A histidine on a helix of the osmotically inducible protein OsmC, from Bacteroidota, sat at the heart of this site, with lysines along the same helix and an exposed strand edge nearby. The binder was a nanobody of 122 residues.

Target sequence: MKTTTTLLGDYEFESVNPNGNKVHIDMRPADEKNGQSPTELLLSALAGCASVDLVQMLKKRKKTVNGLRIETEGTRQEEQPRFFTHIKLHFILESPDATMEEFTKLGHLAATKYCSVAGTLKSEVEHSFEIIRD

Starting nanobody: QVQLVESGGGVVQAGGSLRLSCAASGSTDSIYVMAWYRQAPGNVRRLVAAISRDGRITNYEDSVRGRFTISRDNAENTVSLQMNSLKPEDTAIYYCNVLYDTPGDLDYGDSWGQGTQVTVSS

This is the structural model for those sequences.
């Protein structure tokens, strides 16, 4: 697996995979940026990775998935390098027929067995789960 | 494939502490997640806390976060729940649960303990 990351400006990069798919990497201040920072991309990658198999597992079990949202928050240490020491993922499923018990079990499995991004990171990770019935 | 034996339940005054323990035997190398659930009378069984194999990934129900701590000892194949600052609302049957690998893509097995009663008196 390979990517090429190229300088665009003083605080900006573009990363491209072999298929030509692109990600804008932006380290400008929040009021100037229009792309995610490297640490934000780690949070987004973790949330996406933890969620892909979750949706498929729910569908395999004939559950309706009307929506899935993940709210992700990372806590960084004060000293350099300021890596994440703790990451919280809050999974919000919109489903009329999934149960909390099954959603929670599938969420845990997706985030442990099936998530290579979680397996690559050293941070402690906390999950929480919520179902909206509408 | 996996058998679970729970211990540590009982009666305690509000504000007190209890420690639950659950020992797993059988095909324990296939366990991905160990967890505690609870069921109060008239309610569905709900997750209390869960922990991954290496302890890095946890889940706590909001009402217990900061009061309860899940931990696991892989050498003894045990999961524990330290319950501090207990409230009458914590009164329930507590069940040990494990998730383990099964043949087949996007699939799992699970096992349940028989439950241990926790009663918190006011």
């Amino acid at each position: 697996m390979k990517t090429t990351t190229t300088l665009l400006g003083d605080y900006e990069f573009e990363s491209v995979n072999p298929n030509g798919n692109k990600v804008h990497i932006d380290m400008r201040p929040a009021d100037e940026k229009n792309g995610q920072s490297p640490t934000e991309l780690l949070l987004s990658a973790l949330a996406g990775c933890a969620s892909v198999d979750l949706v498929q597992m729910l569908k395999k079990r004939k559950k309706t998935v009307n929506g899935l949202r993940i709210e992700t928050e990372g806590t960084r240490q004060e000293e350099q390098p300021r890596f994440f020491t703790h990451i919280k993922l809050h999974f919000i499923l919109e489903s009329p027929d999934a149960t909390m018990e099954e959603f929670t079990k599938l969420g845990h499995l997706a985030a442990t067995k099936y998530c290579s991004v979680a397996g690559t990171l050293k941070s402690e990770v906390e999950h929480s789960f919520e179902i909206i019935r509408d | 494939q996996v058998q679970l034996v729970e211990s540590g339940g009982g009666v305690v005054q509000a504000g007190g502490s209890l420690r639950l323990s659950c020992a797993a035997s059988g095909s324990t190398d296939s366990i991905y997640v160990m967890a505690w659930y609870r069921q109060a009378p008239g309610n569905v069984r709900r997750l209390v806390a869960a922990i991954s194999r290496d302890g890095r990934i946890t889940n706590y129900e909001d009402s217990v976060r900061g009061r309860f701590t899940i931990s696991r000892d892989n050498a003894e194949n045990t999961v524990s729940l330290q319950m501090n600052s207990l409230k009458p609302e914590d009164t329930a049957i507590y069940y040990c649960n494990v998730l383990y690998d099964t043949p087949g893509d996007l699939d799992y097995g699970d096992s349940w303990g028989q439950g241990t009663q926790v009663t918190v008196s006011s």

All structures and outcomes here were computed, and no affinity was measured. Numbering is sequential along each chain rather than by an antibody scheme. Every mutation was made in the nanobody, on the best design so far, called the baseline.

The first trial made T58I in CDR2, where the threonine's backbone paired with the target strand at V125 and H127. The variant was predicted to bind less tightly than the baseline. Only the pairing with V125 survived, so the bulkier side chain may have shifted the strand in this background.

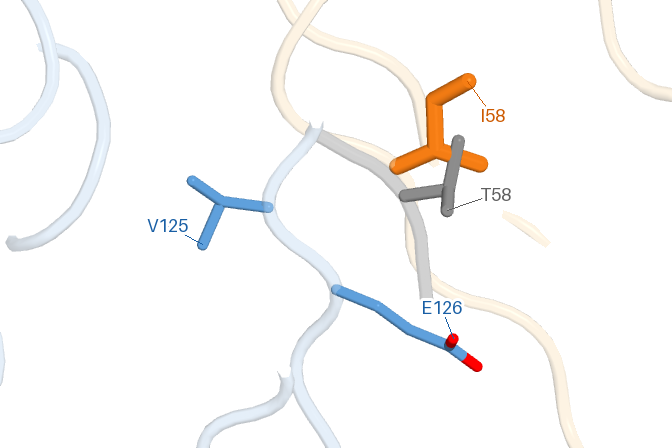
T58I beside target V125 and E126, with the old side chain gray, the new one orange and target residues blue. In every panel, a dashed line is a polar contact in that particular model; a bond that most other predictions lack is treated as absent in the text.

Trial 2 combined Y32F in CDR1 with N97A in CDR3. The tyrosine had rested on target L109 and K113, while the asparagine grazed K105. Predicted affinity fell sharply. No reliable pose emerged, leaving it unclear which lost polar group mattered.

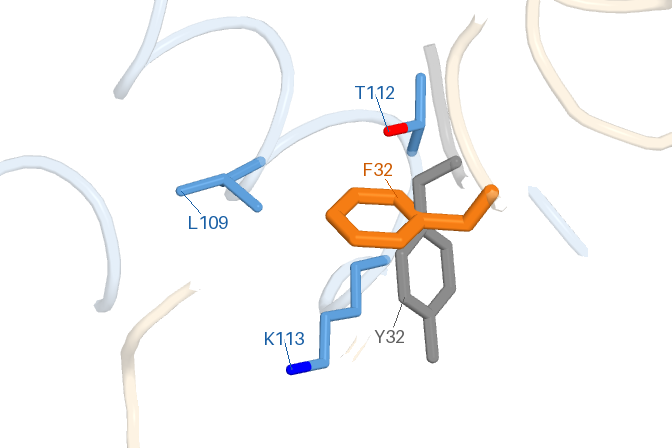
Y32F with target L109, T112 and K113.

Trial 3 paired the strand mutation T58I with A50S, at a CDR2 alanine that just reached target H108. The variant showed reduced binding in the prediction. The serine hydrogen-bonded to H108, but position 58 again lost its pairing with target H127, and the new bond apparently did not compensate.

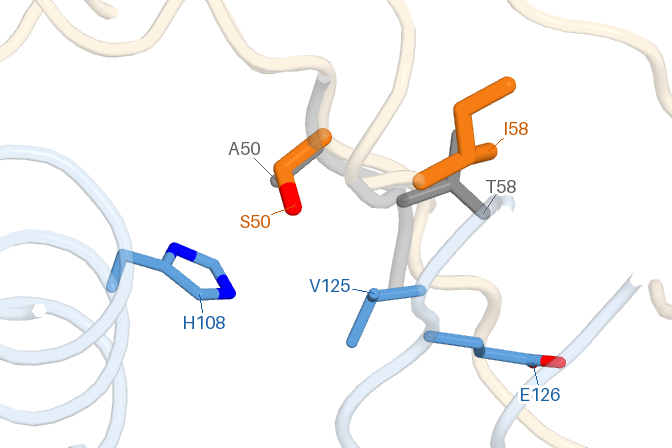
T58I and A50S with target H108, V125 and E126.

Trial 4 made R56L in CDR2, where the arginine donated hydrogen bonds to the target backbone at A118, L121 and S123. The variant was expected to bind more weakly. Leucine kept only the main-chain pairing with target V125. Its side chain cannot bond to carbonyls, which probably explained the loss.

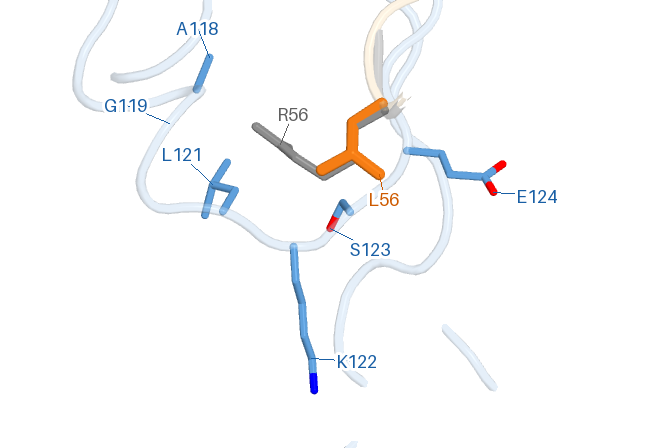
R56L with target A118, L121, S123 and their neighbours.

Trial 5 changed CDR3 with L106F and D107E. The leucine had nestled among target D53, Q56, M57 and Y114, and the aspartate formed a salt bridge with R61. Predicted affinity increased, and both mutations entered the baseline. Phenylalanine kept the same partners, while glutamate bridged to target K60 instead. Fuller packing or longer reach could have been responsible.

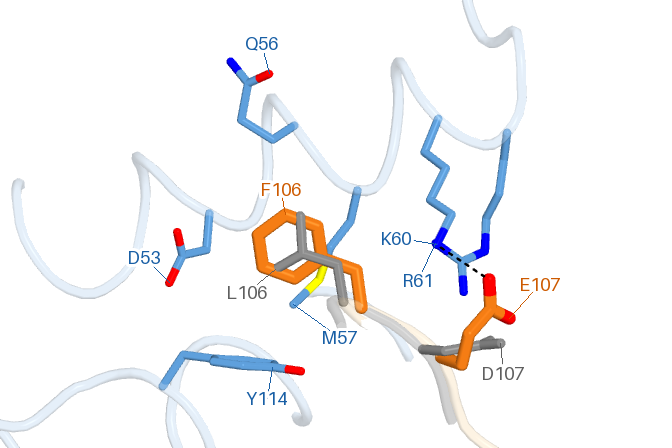
L106F and D107E with target D53, Q56, M57, K60, R61 and Y114.

Trial 6 joined T58I, on the paired strand, to N97D, at the asparagine skirting target K105. Computed binding was greatly reduced. An acid near a lysine might seem attractive, but there was no dependable pose to show what it did.

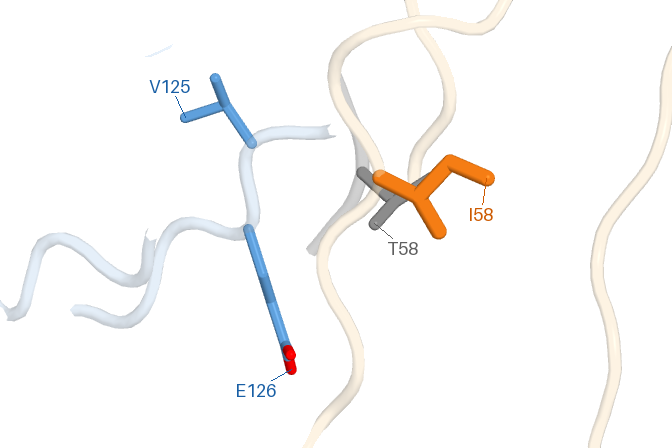
T58I overlaid on the baseline pose, near target V125 and E126.

In trial 7, A50M and N97Y enlarged residues that had only brushed target H108 and K105, respectively. The variant was predicted to bind less tightly. Both new side chains packed against those partners, but nanobody V33 lost target H108 and nanobody Y37 lost target E101. The added bulk seemed to displace existing contacts.

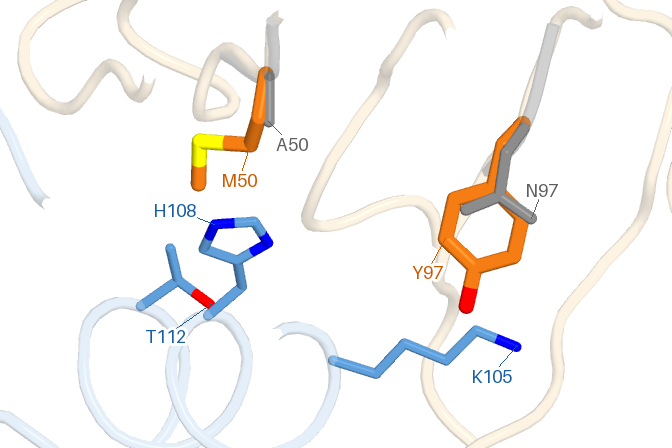
A50M and N97Y with target K105, H108 and T112.

Trial 8 made V33P in CDR1 and Y108I in CDR3. The valine had touched target H108 and T112, and the tyrosine lay across target K105, L106 and L109. Modelled affinity dropped steeply, and the nanobody could not be placed with confidence. Proline may have distorted its loop, or isoleucine may have covered too little of the helix.

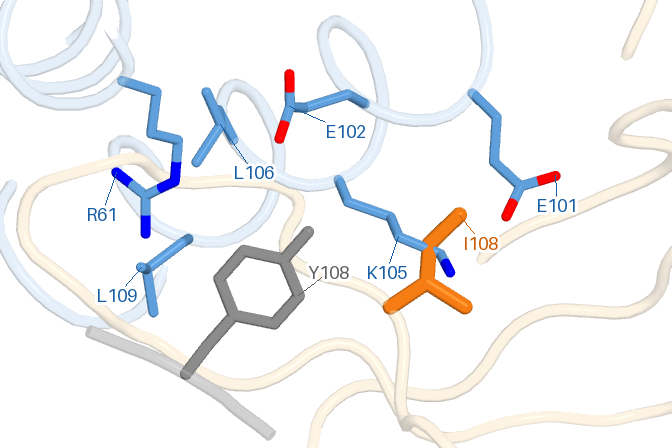
Y108I overlaid on the baseline pose, near target K105, L106 and L109.

Trial 9 combined T58I, opposite target V125 and H127, with L99E, at a CDR3 leucine resting on target K105. The variant showed improved predicted binding and became the baseline. Glutamate kept that packing and hydrogen-bonded to target H108, while nanobody N97 gained a bond to K105. This time I58 preserved the strand pairing and also touched target E124. Since T58I alone had been unfavourable earlier, the glutamate was the likelier contributor, though it was never tested separately.

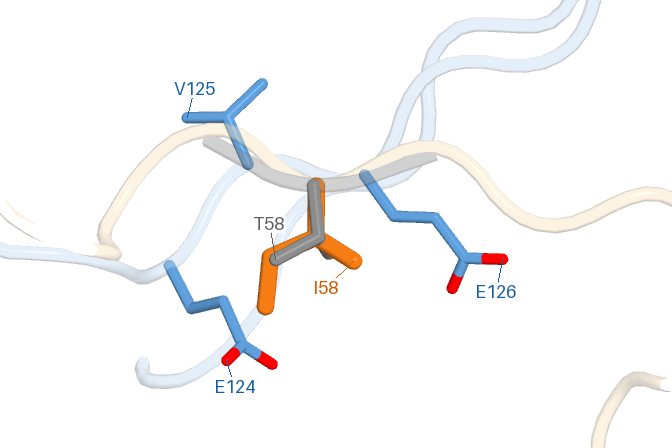
T58I with target E124, V125 and E126.

Trial 10 made D101E, lengthening a CDR3 aspartate that formed a salt bridge with target K113. The variant was expected to bind more tightly and was carried forward. Oddly, the glutamate hardly reached K113, although nanobody D105 gained a hydrogen bond to target Y114. The contacts did not clearly explain the gain.

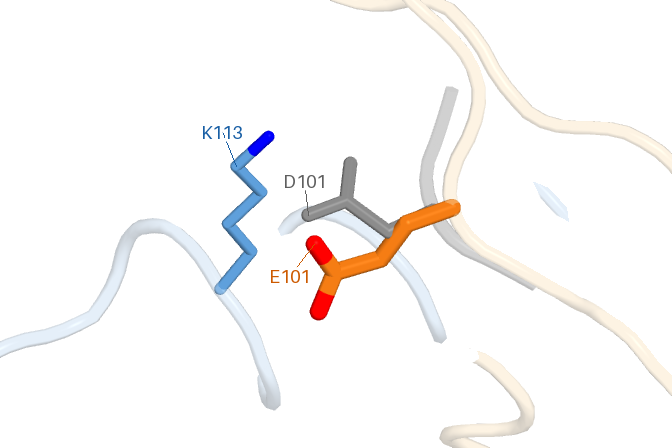
D101E with target K113.

Trial 11 tested A50S alone, at the alanine bordering target H108. Predicted affinity decreased. Serine again bonded to the histidine, while nanobody I57 traded target V125 for A111. Perhaps the bond did not repay the cost of burying a hydroxyl.

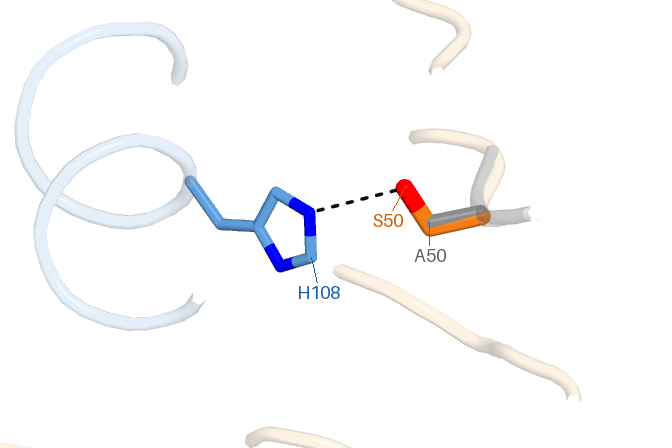
A50S with target H108.

Trial 12 combined R56H with D110P in CDR3. The arginine had held the target backbone at A118 and L121, and the aspartate paired with target K105. The variant showed much poorer computed binding. It had no trustworthy pose, but losing both polar interactions while constraining CDR3 was a plausible cause.

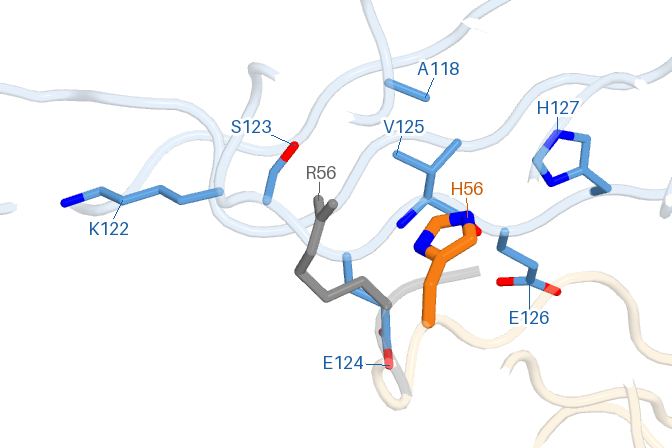
R56H overlaid on the baseline pose, near target A118 and K122 through H127.

Trial 13 made N59G in CDR2 and D105E in CDR3. The asparagine had hydrogen-bonded to target H108 and H127 and touched F129, and the aspartate bonded to target Y114. The variant was predicted to bind about as well as the baseline, which was retained. Those contacts largely vanished, but nanobody L47 reached target H108 and nanobody D62 formed a salt bridge with target K88, possibly in compensation.

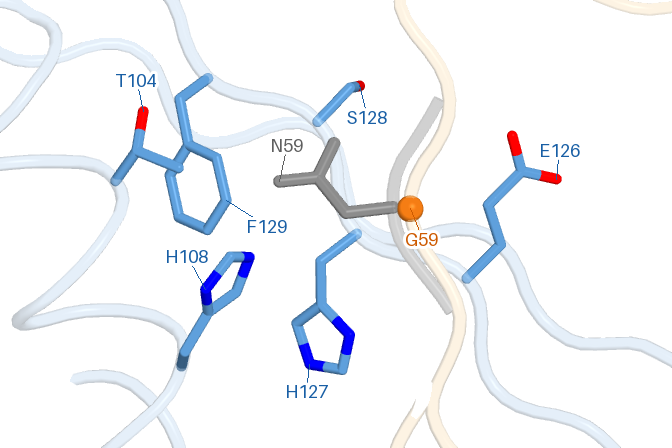
N59G with target H108, E126, H127 and F129.

Trial 14 put I57R and I58M into CDR2. I57 had lain against target T112, V125 and H127, and I58 against E124. Predicted affinity decreased markedly, with no convincing pose. Forcing a charge into the fairly nonpolar seat of I57 was one possible reason, though the methionine could not be excluded.

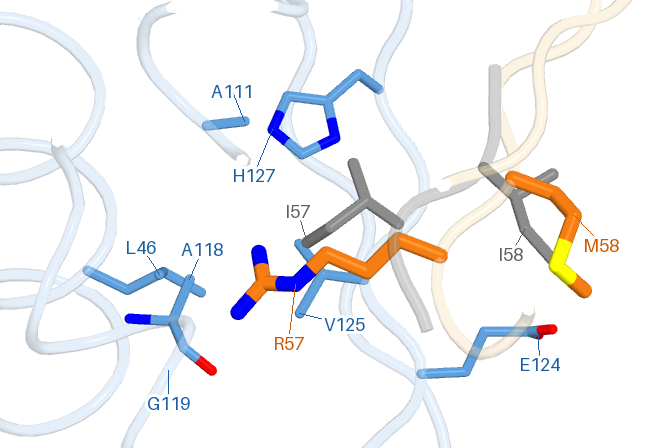
I57R and I58M overlaid on the baseline pose, near target A111, E124, V125 and H127.

Trial 15 made D105N, at the aspartate bonded to target Y114, and F106L, removing the ring beside target M57 and Y114. Modelled binding was reduced. Leucine kept the ring's partners, while asparagine lost the Y114 bond. That bond had also gone in trial 13 without a net penalty, which tentatively pointed to the smaller side chain at 106 or the missing charge at 105.

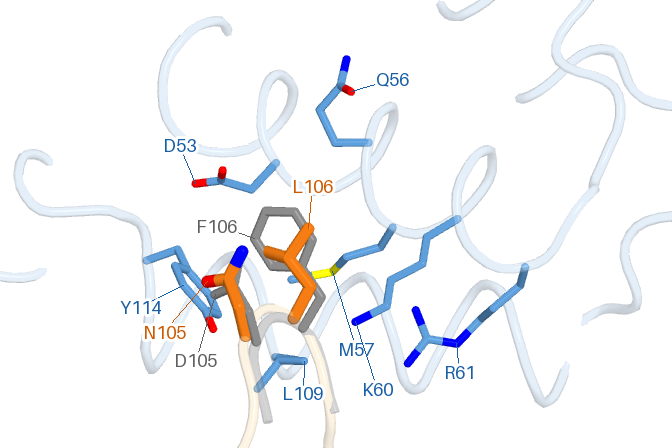
F106L and D105N with target D53, Q56, M57, K60, R61 and Y114.

Trial 16 isolated R56H, at the arginine bonded to the backbone of target A118 and L121. The variant was expected to bind less tightly. Histidine made no persistent target contact, presumably because it was too short to reach those carbonyls.

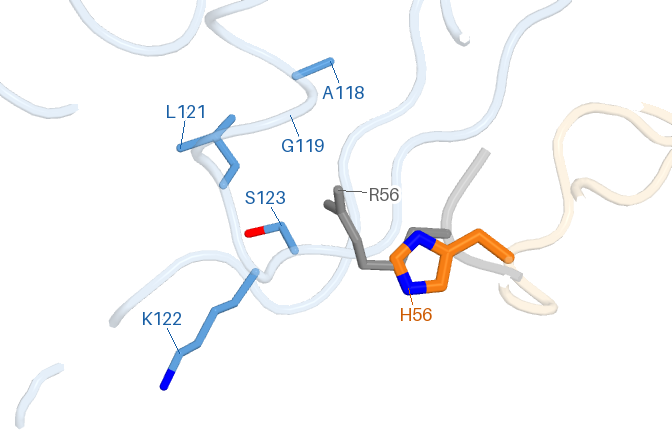
R56H with target A118, G119, L121, K122 and S123.

Trial 17 combined N59F and E99P, replacing residues that both hydrogen-bonded to target H108. Computed affinity fell far below the baseline. No pose was secure enough to interpret, but neither new side chain could supply those bonds, and proline may also have strained CDR3.

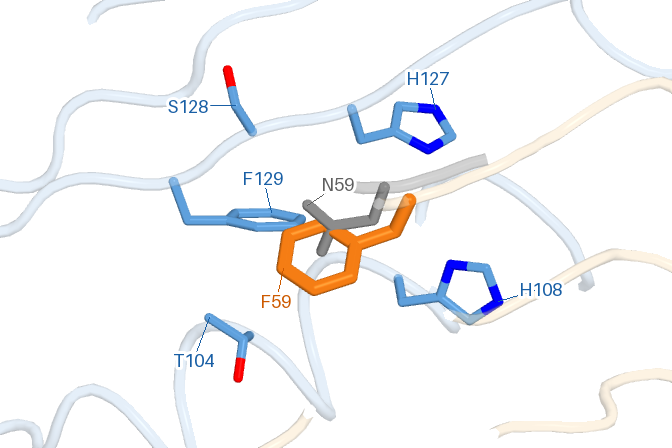
N59F overlaid on the baseline pose, near target H108, H127 and F129.

The best design was therefore that of trial 10, carrying T58I, L99E, D101E, L106F and D107E. It was predicted to bind far better than the start, although confidence in its modelled interface was only moderate.

Final nanobody: QVQLVESGGGVVQAGGSLRLSCAASGSTDSIYVMAWYRQAPGNVRRLVAAISRDGRIINYEDSVRGRFTISRDNAENTVSLQMNSLKPEDTAIYYCNVEYETPGDFEYGDSWGQGTQVTVSS

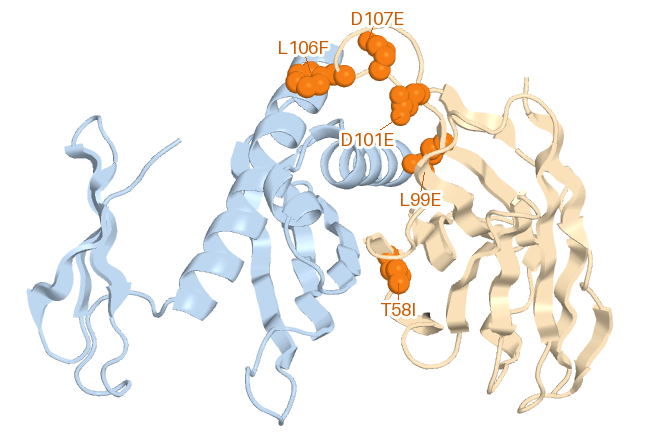
The final complex, with the target pale blue, the nanobody pale orange and side chains that differ from the start as orange spheres.

Overall, the predictions favoured a binder whose CDR2 paired with the target strand at V125 and H127. The clearest preference was for arginine at binder position 56, reaching the nearby backbone carbonyls. Position 57 appeared to suit a nonpolar side chain, while isoleucine at 58 succeeded only alongside L99E. In CDR3, glutamate was preferred to aspartate at 101. Paired mutations suggested glutamate at 99 for target K105 and H108, phenylalanine at 106 against target M57 and Y114, and glutamate at 107 for target K60 and R61.

The predictions disfavoured shorter replacements for binder R56 and serine in place of A50. Less certainly, because the mutations came in pairs, they argued against bulk at binder positions 50 and 97, a positive charge at 57, proline at 33, 99 or 110, and loss of the tyrosines at 32 and 108 that covered the target helix.